The target is a TerB family tellurite resistance protein, or possibly one domain of it, and the binder is an antibody Fv.

Target sequence: MKTQEDIIIDFYQNLGKLFYAIAATDKKVHPAEVTKLQELVEKYWLDVSVIEDVHYKDGANKIVLFFQTLNNEGKLSAKTCFKDFVTYKNENKHLFTDNLKRLIIKTATEMAHAFSGLNKSELIVLAKLDIELKNI

Starting Fv: VH: DVQLQQSGAELVRPGASVKLSCKASGYGVTEYAIHWVKQTPVHGLEWIGAIQPFFGLTAYSQKFKGKATKTADKSSSTAYMELRSLTSEDSAVYYCTIRIRGKIIKDYWGQGTLVTVSS VL: DIVMTQSPKSMSMSVGERVTLSCKASENVLNYLSWYQQKPEQSPKLLIYGASKRYTGVPDRFTGSGSATDFTLTLSSVQAEDLADYYCGQEFSQPKTFGAGTKLELK

The two are predicted to dock like this:
Amino acid sequence: MKTQEDIIIDFYQNLGKLFYAIAATDKKVHPAEVTKLQELVEKYWLDVSVIEDVHYKDGANKIVLFFQTLNNEGKLSAKTCFKDFVTYKNENKHLFTDNLKRLIIKTATEMAHAFSGLNKSELIVLAKLDIELKNI
Amino acid sequence: DVQLQQSGAELVRPGASVKLSCKASGYGVTEYAIHWVKQTPVHGLEWIGAIQPFFGLTAYSQKFKGKATKTADKSSSTAYMELRSLTSEDSAVYYCTIRIRGKIIKDYWGQGTLVTVSS
Amino acid sequence: DIVMTQSPKSMSMSVGERVTLSCKASENVLNYLSWYQQKPEQSPKLLIYGASKRYTGVPDRFTGSGSATDFTLTLSSVQAEDLADYYCGQEFSQPKTFGAGTKLELK
């Protein structure tokens, strides 16, 4: 049986995988993408309850920590991380409210557009994300 | 350059409801959470909850669940808080506040709204 | 809920004296601690965030320190305009919680 802390940690870990998958698709993660993710997490995620009935300790900043851990270790591909997020989402559909889905899409899109030269691979991953979040 | 303008003082009877407003000015303010804080001499400062108008996401203190309902109007950049079934324990100053976290932190508080429940 | 305990409850000081205010959290809040100043009939004003970072426009005589559960606010030389109530608040865990405050008075 998972504690509320374990639930929220798993959630943030899989968001870290998602955002890493978008940033690392067919390229190395640029330092400005890490900075942008941190900015977006502070803007959109820190001050609200995104999972019903879960109280937080050391809030949404863990998304950035998990992203950076994935990037520093370099052990998982962008493809694997996206697949892991999709598996997590499918096993935990009850967590993904309409408002949470909108927040995830906006964060992912803004992160991907942080640089000039948004490439075709990033557009494809964002389209896949949109399709996956609609299958809830 | 964000300003928070709160609605005026309220004198209300026990059992009634009151709806407080907090109008935020500034570009993009609807993307930030607006927090509500109660202040009394007995309990000091108490966080009631927050609403992020753009996404419709909320956070709340369990103590105020059922007492306070938070809503927002994105088009007017106004947050509302309705207090129900008022008692003397609800007499307080109520603040709205926004903290913008960027390269430089910006912290804004409304002027406060005094609610007096007379019985 | 994380309980924030402030001490002393009140303090009488002369202009120019050094003041140290304490704030203790019942659980580890890392550095997610803010200090506020409130004068009569005014809203709280942020002084310190992140345990030790001064908010814009706050004089350098205000210093925040500490981490985890034990935090202090130090005024190196109290001025007349510093006479107010001082609150700490944690933003680590919901609900956000505040200390009961310390009243700083002129002797």
């Amino acid at each position: 049986m998972k504690t509320q802390e374990d639930i929220i940690i798993d959630f943030y870990q899989n968001l870290g995988k998602l955002f890493y998958a978008i940033a690392a698709t067919d390229k190395k993660v640029h330092p400005a993408e890490v900075t942008k993710l941190q900015e977006l997490v502070e803007k959109y995620w820190l001050d609200v309850s995104v999972i019903e009935d879960v109280h937080y300790k050391d809030g949404a900043n863990k998304i950035v920590l998990f992203f950076q851990t994935l990037n520093n270790e370099g052990k998982l591909s962008a493809k694997t991380c996206f697949k892991d997020f999709v598996t997590y989402k499918n096993e935990n559909k009850h967590l993904f409210t309409d408002n949470l889905k909108r927040l995830i899409i906006k964060t992912a899109t803004e992160m991907a557009h942080a640089f000039s030269g948004l490439n075709k691979s990033e557009l494809i991953v964002l389209a896949k994300l949109d399709i996956e979040l609609k299958n809830i | 350059d964000v300003q928070l303008q709160q609605s005026g003082a309220e004198l209300v009877r026990p059992g009634a409801s009151v709806k407080l407003s907090c109008k935020a000015s500034g570009y993009g303010v609807t993307e930030y959470a607006i927090h509500w804080v109660k202040q009394t001499p007995v309990h000091g400062l108490e966080w009631i909850g927050a609403i992020q108008p753009f996404f419709g996401l909320t956070a709340y203190s369990q103590k105020f669940k059922g007492k306070a309902t938070k809503t927002a109007d994105k088009s007017s950049s106004t947050a509302y808080m309705e207090l129900r079934s008022l008692t003397s324990e609800d007499s307080a100053v109520y603040y709205c506040t926004i903290r913008i976290r960027g390269k430089i932190i910006k912290d804004y508080w409304g002027q406060g709204t005094l609610v007096t429940v007379s019985s | 809920d994380i309980v924030m305990t402030q001490s002393p409850k009140s303090m009488s000081m002369s202009v120019g004296e050094r003041v140290t205010l304490s704030c203790k959290a019942s659980e580890n809040v890392l550095n997610y601690l803010s200090w506020y100043q409130q004068k009569p009939e005014q809203s709280p004003k942020l002084l310190i965030y992140g345990a030790s970072k001064r908010y814009t426009g706050v004089p350098d005589r205000f210093t925040g320190s500490g981490s985890a559960t034990d935090f202090t606010l130090t005024l190196s030389s109290v001025q007349a305009e510093d006479l107010a109530d001082y609150y700490c608040g944690q933003e680590f865990s919901q609900p956000k919680t505040f200390g009961a405050g310390t009243k700083l008075e002129l002797k």

The site combines helical faces, including target K43, Y44, R102, L103 and K106, with a loop running from about L46 to G59 that mixes acidic and hydrophobic residues. I use HC and LC for the antibody's heavy and light chains, numbering sequentially along each rather than by an antibody scheme. All structures here are predictions, and every effect on binding is computed from them, not measured. Each candidate is one edit to the baseline, meaning the best design so far.

The first candidate, HC Q52→Y, gives a large predicted loss. The glutamine, in CDR-H2, rests against target V48. With tyrosine the model cannot place the antibody reliably, so there are no new contacts to compare. The ring may be too bulky for this spot, but that is a guess.

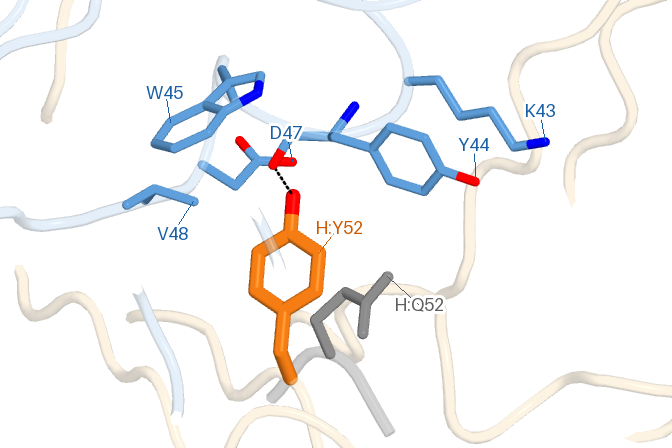
HC Q52→Y near target Y44, D47 and V48, with the old side chain gray, the new one orange and the target's residues blue. Dashes in these pictures mark polar contacts in a single prediction; the description keeps to bonds found in a majority of the models.

HC E31→N, in CDR-H1, is expected to reduce affinity. The glutamate lies along target K43 and forms a salt bridge with it, whereas asparagine packs against target Y44 instead. A shorter, neutral side chain probably cannot make up for the missing charge pair.

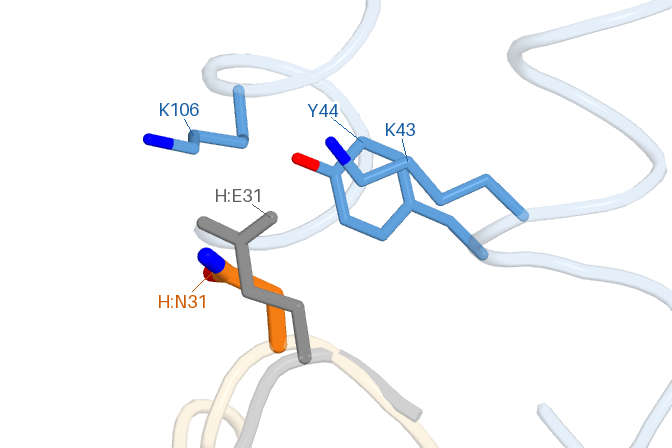
HC E31→N with target K43, Y44 and K106.

With LC S93→N, in CDR-L3, predicted binding is essentially unchanged. Serine hydrogen-bonds to the backbone of target Y56, while asparagine only brushes Y56 and K57. Elsewhere, HC E31 picks up a salt bridge to target K106. Either that compensates or the serine's bond is worth little, and the baseline keeps serine.

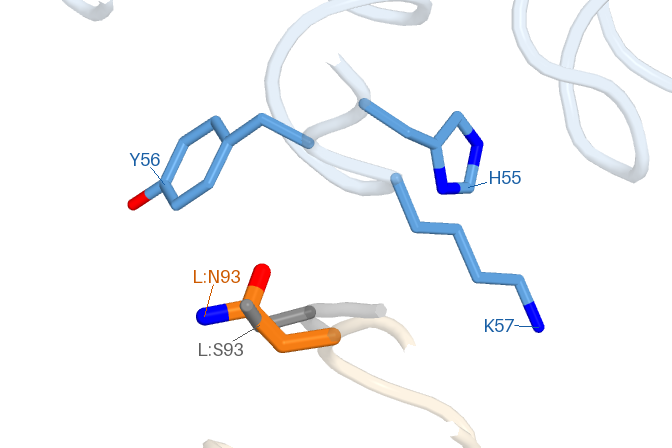
LC S93→N beside target H55, Y56 and K57.

HC F55→L makes the antibody much less likely to bind, by the model. This CDR-H2 phenylalanine packs against target Y44, R102, L103 and K106, and its backbone hydrogen-bonds to R102. Leucine retains only L103, and the antibody shifts on the target. Being hydrophobic is apparently not enough: a broad, flat ring can cover both the target's hydrophobic residues and the aliphatic stems of its arginine and lysine.

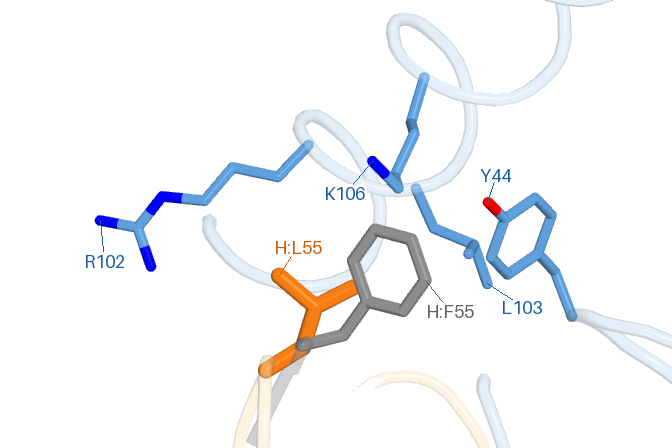
HC F55→L among target Y44, R102, L103 and K106.

For HC E31→H, predicted binding is far weaker. The salt bridge to target K43 disappears, and histidine merely grazes K43, Y44 and K106. HC F54 also loses its packing on target K106, and LC S93 its bond to the target Y56 backbone. Together with the asparagine result, this suggests that the lysine-rich patch favors a negative charge.

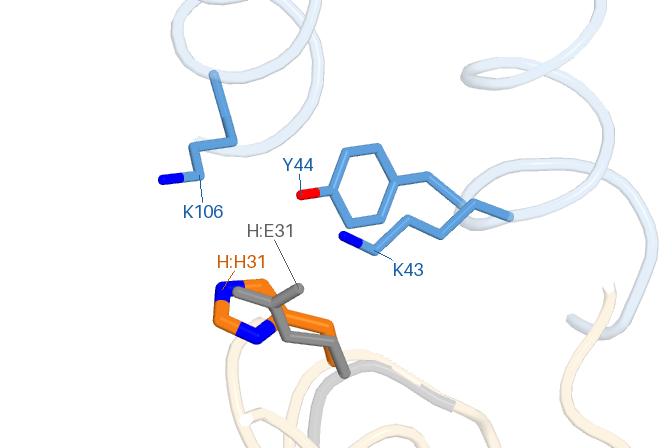
HC E31→H facing target K43, Y44 and K106.

HC F55→Y comes out as a large predicted loss. Tyrosine packs on the same target residues as phenylalanine, although its backbone bonds to target N99 rather than R102. HC E31 gains the bridge to target K106, while HC A33 and HC F54 lose their packing on target D47 and K106, respectively. These changes hardly account for so big a drop. Perhaps the added hydroxyl fits poorly in a site that suits a plain ring.

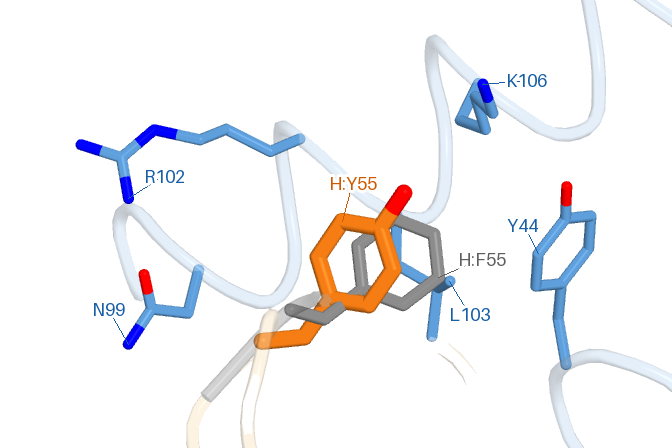
HC F55→Y with target Y44, N99, R102, L103 and K106.

LC S93→Y leaves predicted affinity about where it was. The hydrogen bond to the target Y56 backbone gives way to packing on target K57 and D58, and HC E31 again reaches target K106. The position seems to have room for a ring without benefiting from one, so the baseline is still the starting design.

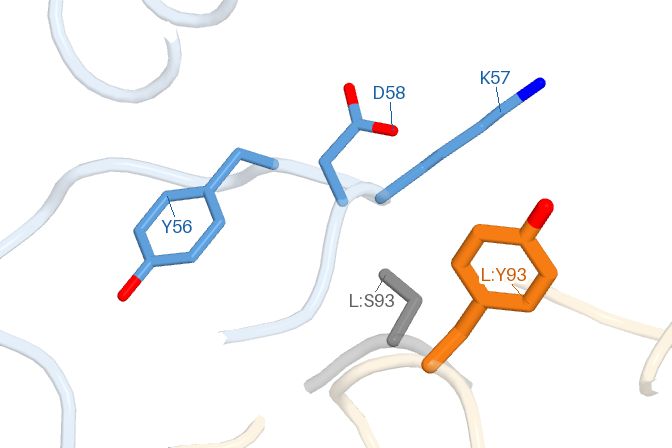
LC S93→Y alongside target Y56, K57 and D58.

Next door, LC F92→L is expected to enhance affinity. Phenylalanine only skims target K57, D58 and G59, and leucine is similarly light on target L46, G59 and N61. However, LC Y32 now packs against target L46, so the smaller side chain may let that tyrosine settle in. The gain comes even though HC A33 and HC F54 lose their packing and LC S93 loses its bond to target Y56. LC L92 joins the baseline.

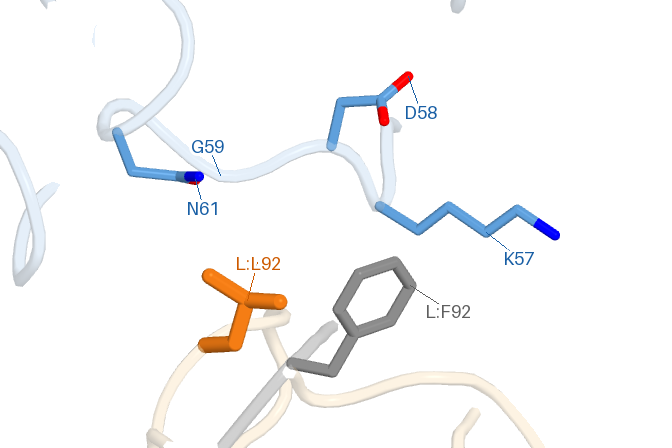
LC F92→L near target K57, D58, G59 and N61.

On this baseline, HC F54→E makes no appreciable difference to predicted binding. The CDR-H2 phenylalanine has no consistent contact here, while glutamate makes a salt bridge and a backbone hydrogen bond to target R102. HC K65 also packs on target D53, and LC Y32 on target E42. But HC K74 ends up near R102, and repulsion between those positive charges could cancel the benefit. The edit is not kept.

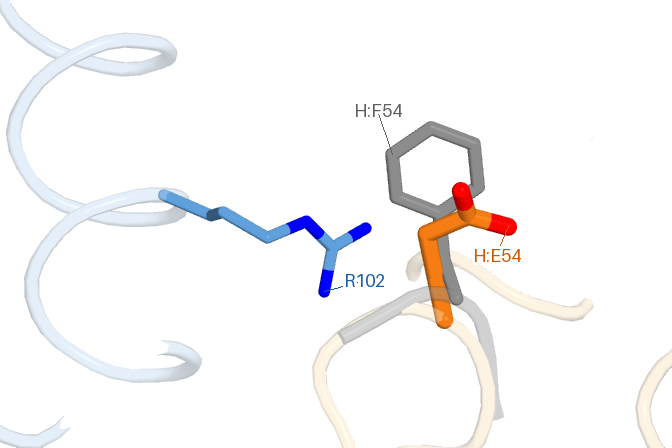
HC F54→E next to target R102.

Predicted binding is weaker with LC S93→D. In the current baseline the serine bonds to the backbone of target K57, whereas aspartate just packs on that lysine, without a salt bridge. New polar contacts from HC F54, HC K65 and LC Y32 do not rescue it. Since the neutral replacements were tolerated, albeit on the earlier baseline, I suspect the negative charge sits badly in a loop that already carries target D58.

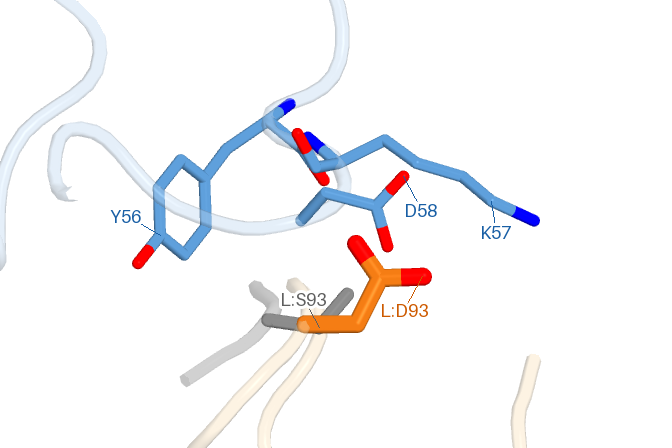
LC S93→D with target Y56, K57 and D58.

LC L92→H yields a predicted loss. Like leucine, histidine makes only glancing contact, in its case with target K57 and G59. HC A33 and HC F54 recover their packing, but LC Y32 comes off target L46. That largely reverses what leucine brought, and supports the idea that a ring at this position hinders the tyrosine.

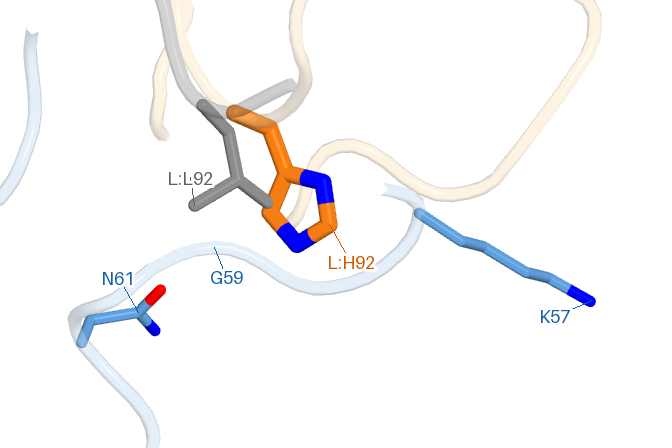
LC L92→H near target K57, G59 and N61.

LC Q94→N, also in CDR-L3, makes the antibody more likely to bind, by the model. Glutamine hydrogen-bonds to target S49; asparagine gives that up and sits loosely by target L46, D47, V48, Y56 and K57. The new contacts are elsewhere: LC K96 bonds to the target L46 backbone and packs on D47, and LC Y32 packs on target E42. Shortening the side chain plausibly lets the light chain seat more closely. LC N94 is carried forward alongside LC L92.

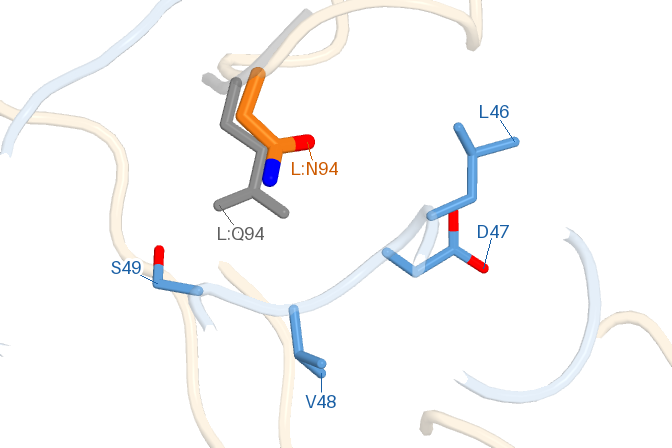
LC Q94→N by target L46, D47, V48 and S49.

Applied to this updated baseline, HC F54→E gives a predicted gain. Phenylalanine here already has a backbone hydrogen bond to target R102, and glutamate keeps it while adding a salt bridge. HC K65 pairs with target E52, and LC I2 and LC E27 engage target H55. In exchange, HC L57 leaves target N99, and LC E27 and LC S93 lose their bonds to target K57. No close approach of HC K74 to R102 appears this time, which may be why the same edit now pays off. HC E54 enters the baseline.

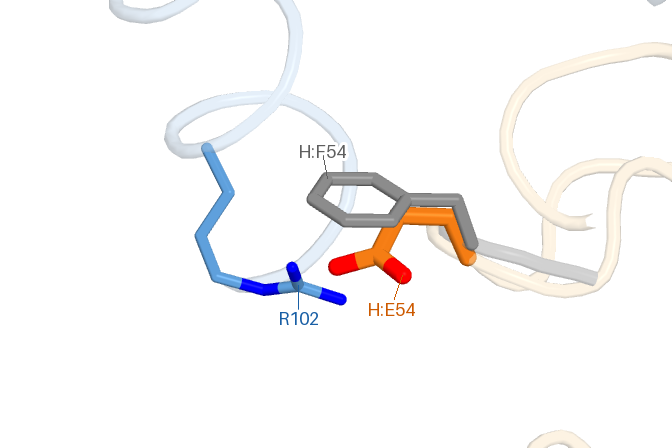
HC F54→E on the updated baseline, with target R102.

LC N94→W is expected to reduce affinity sharply. Where asparagine touches the loop only lightly, tryptophan packs on target D47, V48, S49 and H55 and makes a backbone-to-backbone bond with H55. The heavy chain gains some packing too, but it loses the HC E54 bridge to target R102, the HC L57 contact with target L103, and the backbone pairing of HC T58 with target S49. The bulky ring seems to win local contact by levering CDR-H2 out of position.

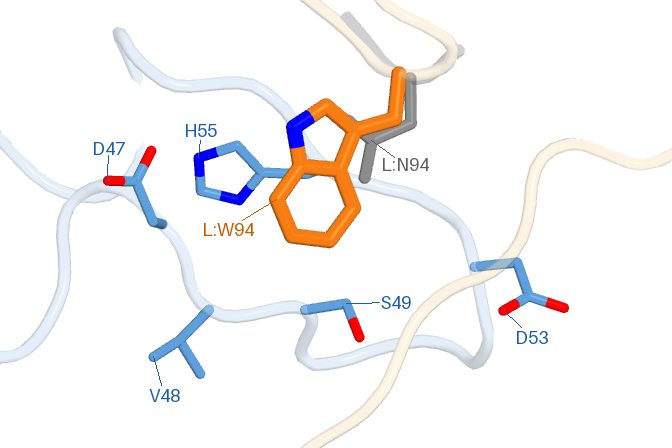
LC N94→W with target D47, V48, S49, D53 and H55, the old binder laid onto the new pose.

With LC K96→N, predicted binding is much weaker. This CDR-L3 lysine bonds to the target L46 backbone and both packs and forms a salt bridge with target D47. Asparagine holds no lasting contact. The bonds from HC H35 to target D47, HC E54 to target R102 and LC Y32 to target Q38 also go, despite some new heavy-chain packing. The lysine's reach and charge probably help hold both chains in place.

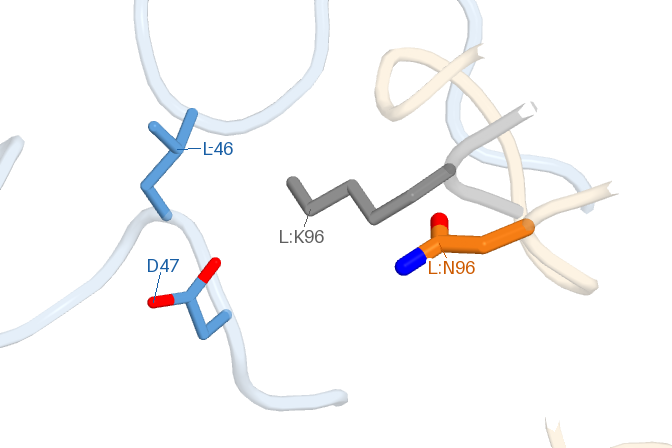
LC K96→N beside target L46 and D47.

The best design overall combines LC F92→L, LC Q94→N and HC F54→E. Its predicted binding is far stronger than the starting antibody's, and the model is confident in its interface.

Final Fv: VH: DVQLQQSGAELVRPGASVKLSCKASGYGVTEYAIHWVKQTPVHGLEWIGAIQPEFGLTAYSQKFKGKATKTADKSSSTAYMELRSLTSEDSAVYYCTIRIRGKIIKDYWGQGTLVTVSS VL: DIVMTQSPKSMSMSVGERVTLSCKASENVLNYLSWYQQKPEQSPKLLIYGASKRYTGVPDRFTGSGSATDFTLTLSSVQAEDLADYYCGQELSNPKTFGAGTKLELK

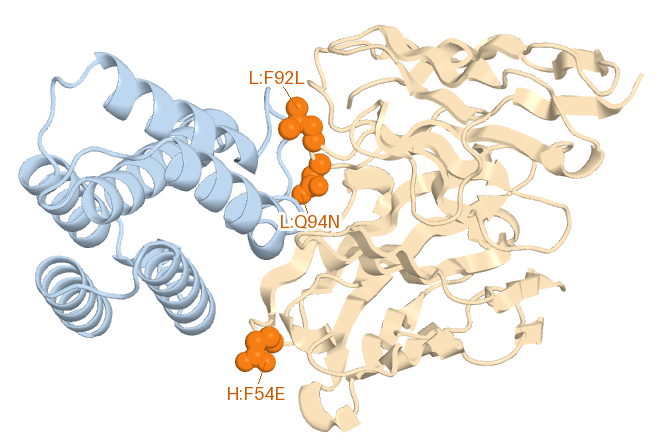
The whole final complex, with the target pale blue, the binder pale orange and the side chains that differ from the start shown as orange spheres.

So what does this target want? On the helices, the predictions favor phenylalanine at HC 55, covering target Y44, R102, L103 and K106; neither leucine nor tyrosine stands in for it. They favor glutamate at HC 31 against target K43 and K106, and at HC 54 against R102, although the latter helps only once both light-chain edits are present.

On the loop, they favor a long, positive side chain at LC 96 for target D47, which HC H35 and HC R101 also engage. HC T58 pairs with the target S49 backbone, and LC Y32 contacts target Q38, E42, L46 and N61, though none of those supporting residues was edited. In CDR-L3, modest side chains do best: leucine at LC 92 and asparagine at LC 94, with LC 93 tolerant of the neutral residues tried.

The predictions argue against rings at LC 92, tryptophan at LC 94, tyrosine at HC 52, aspartate at LC 93, and removing the charge at HC 31 or LC 96. Above all, they favor side chains that let the whole interface fit over those that simply make more contact of their own.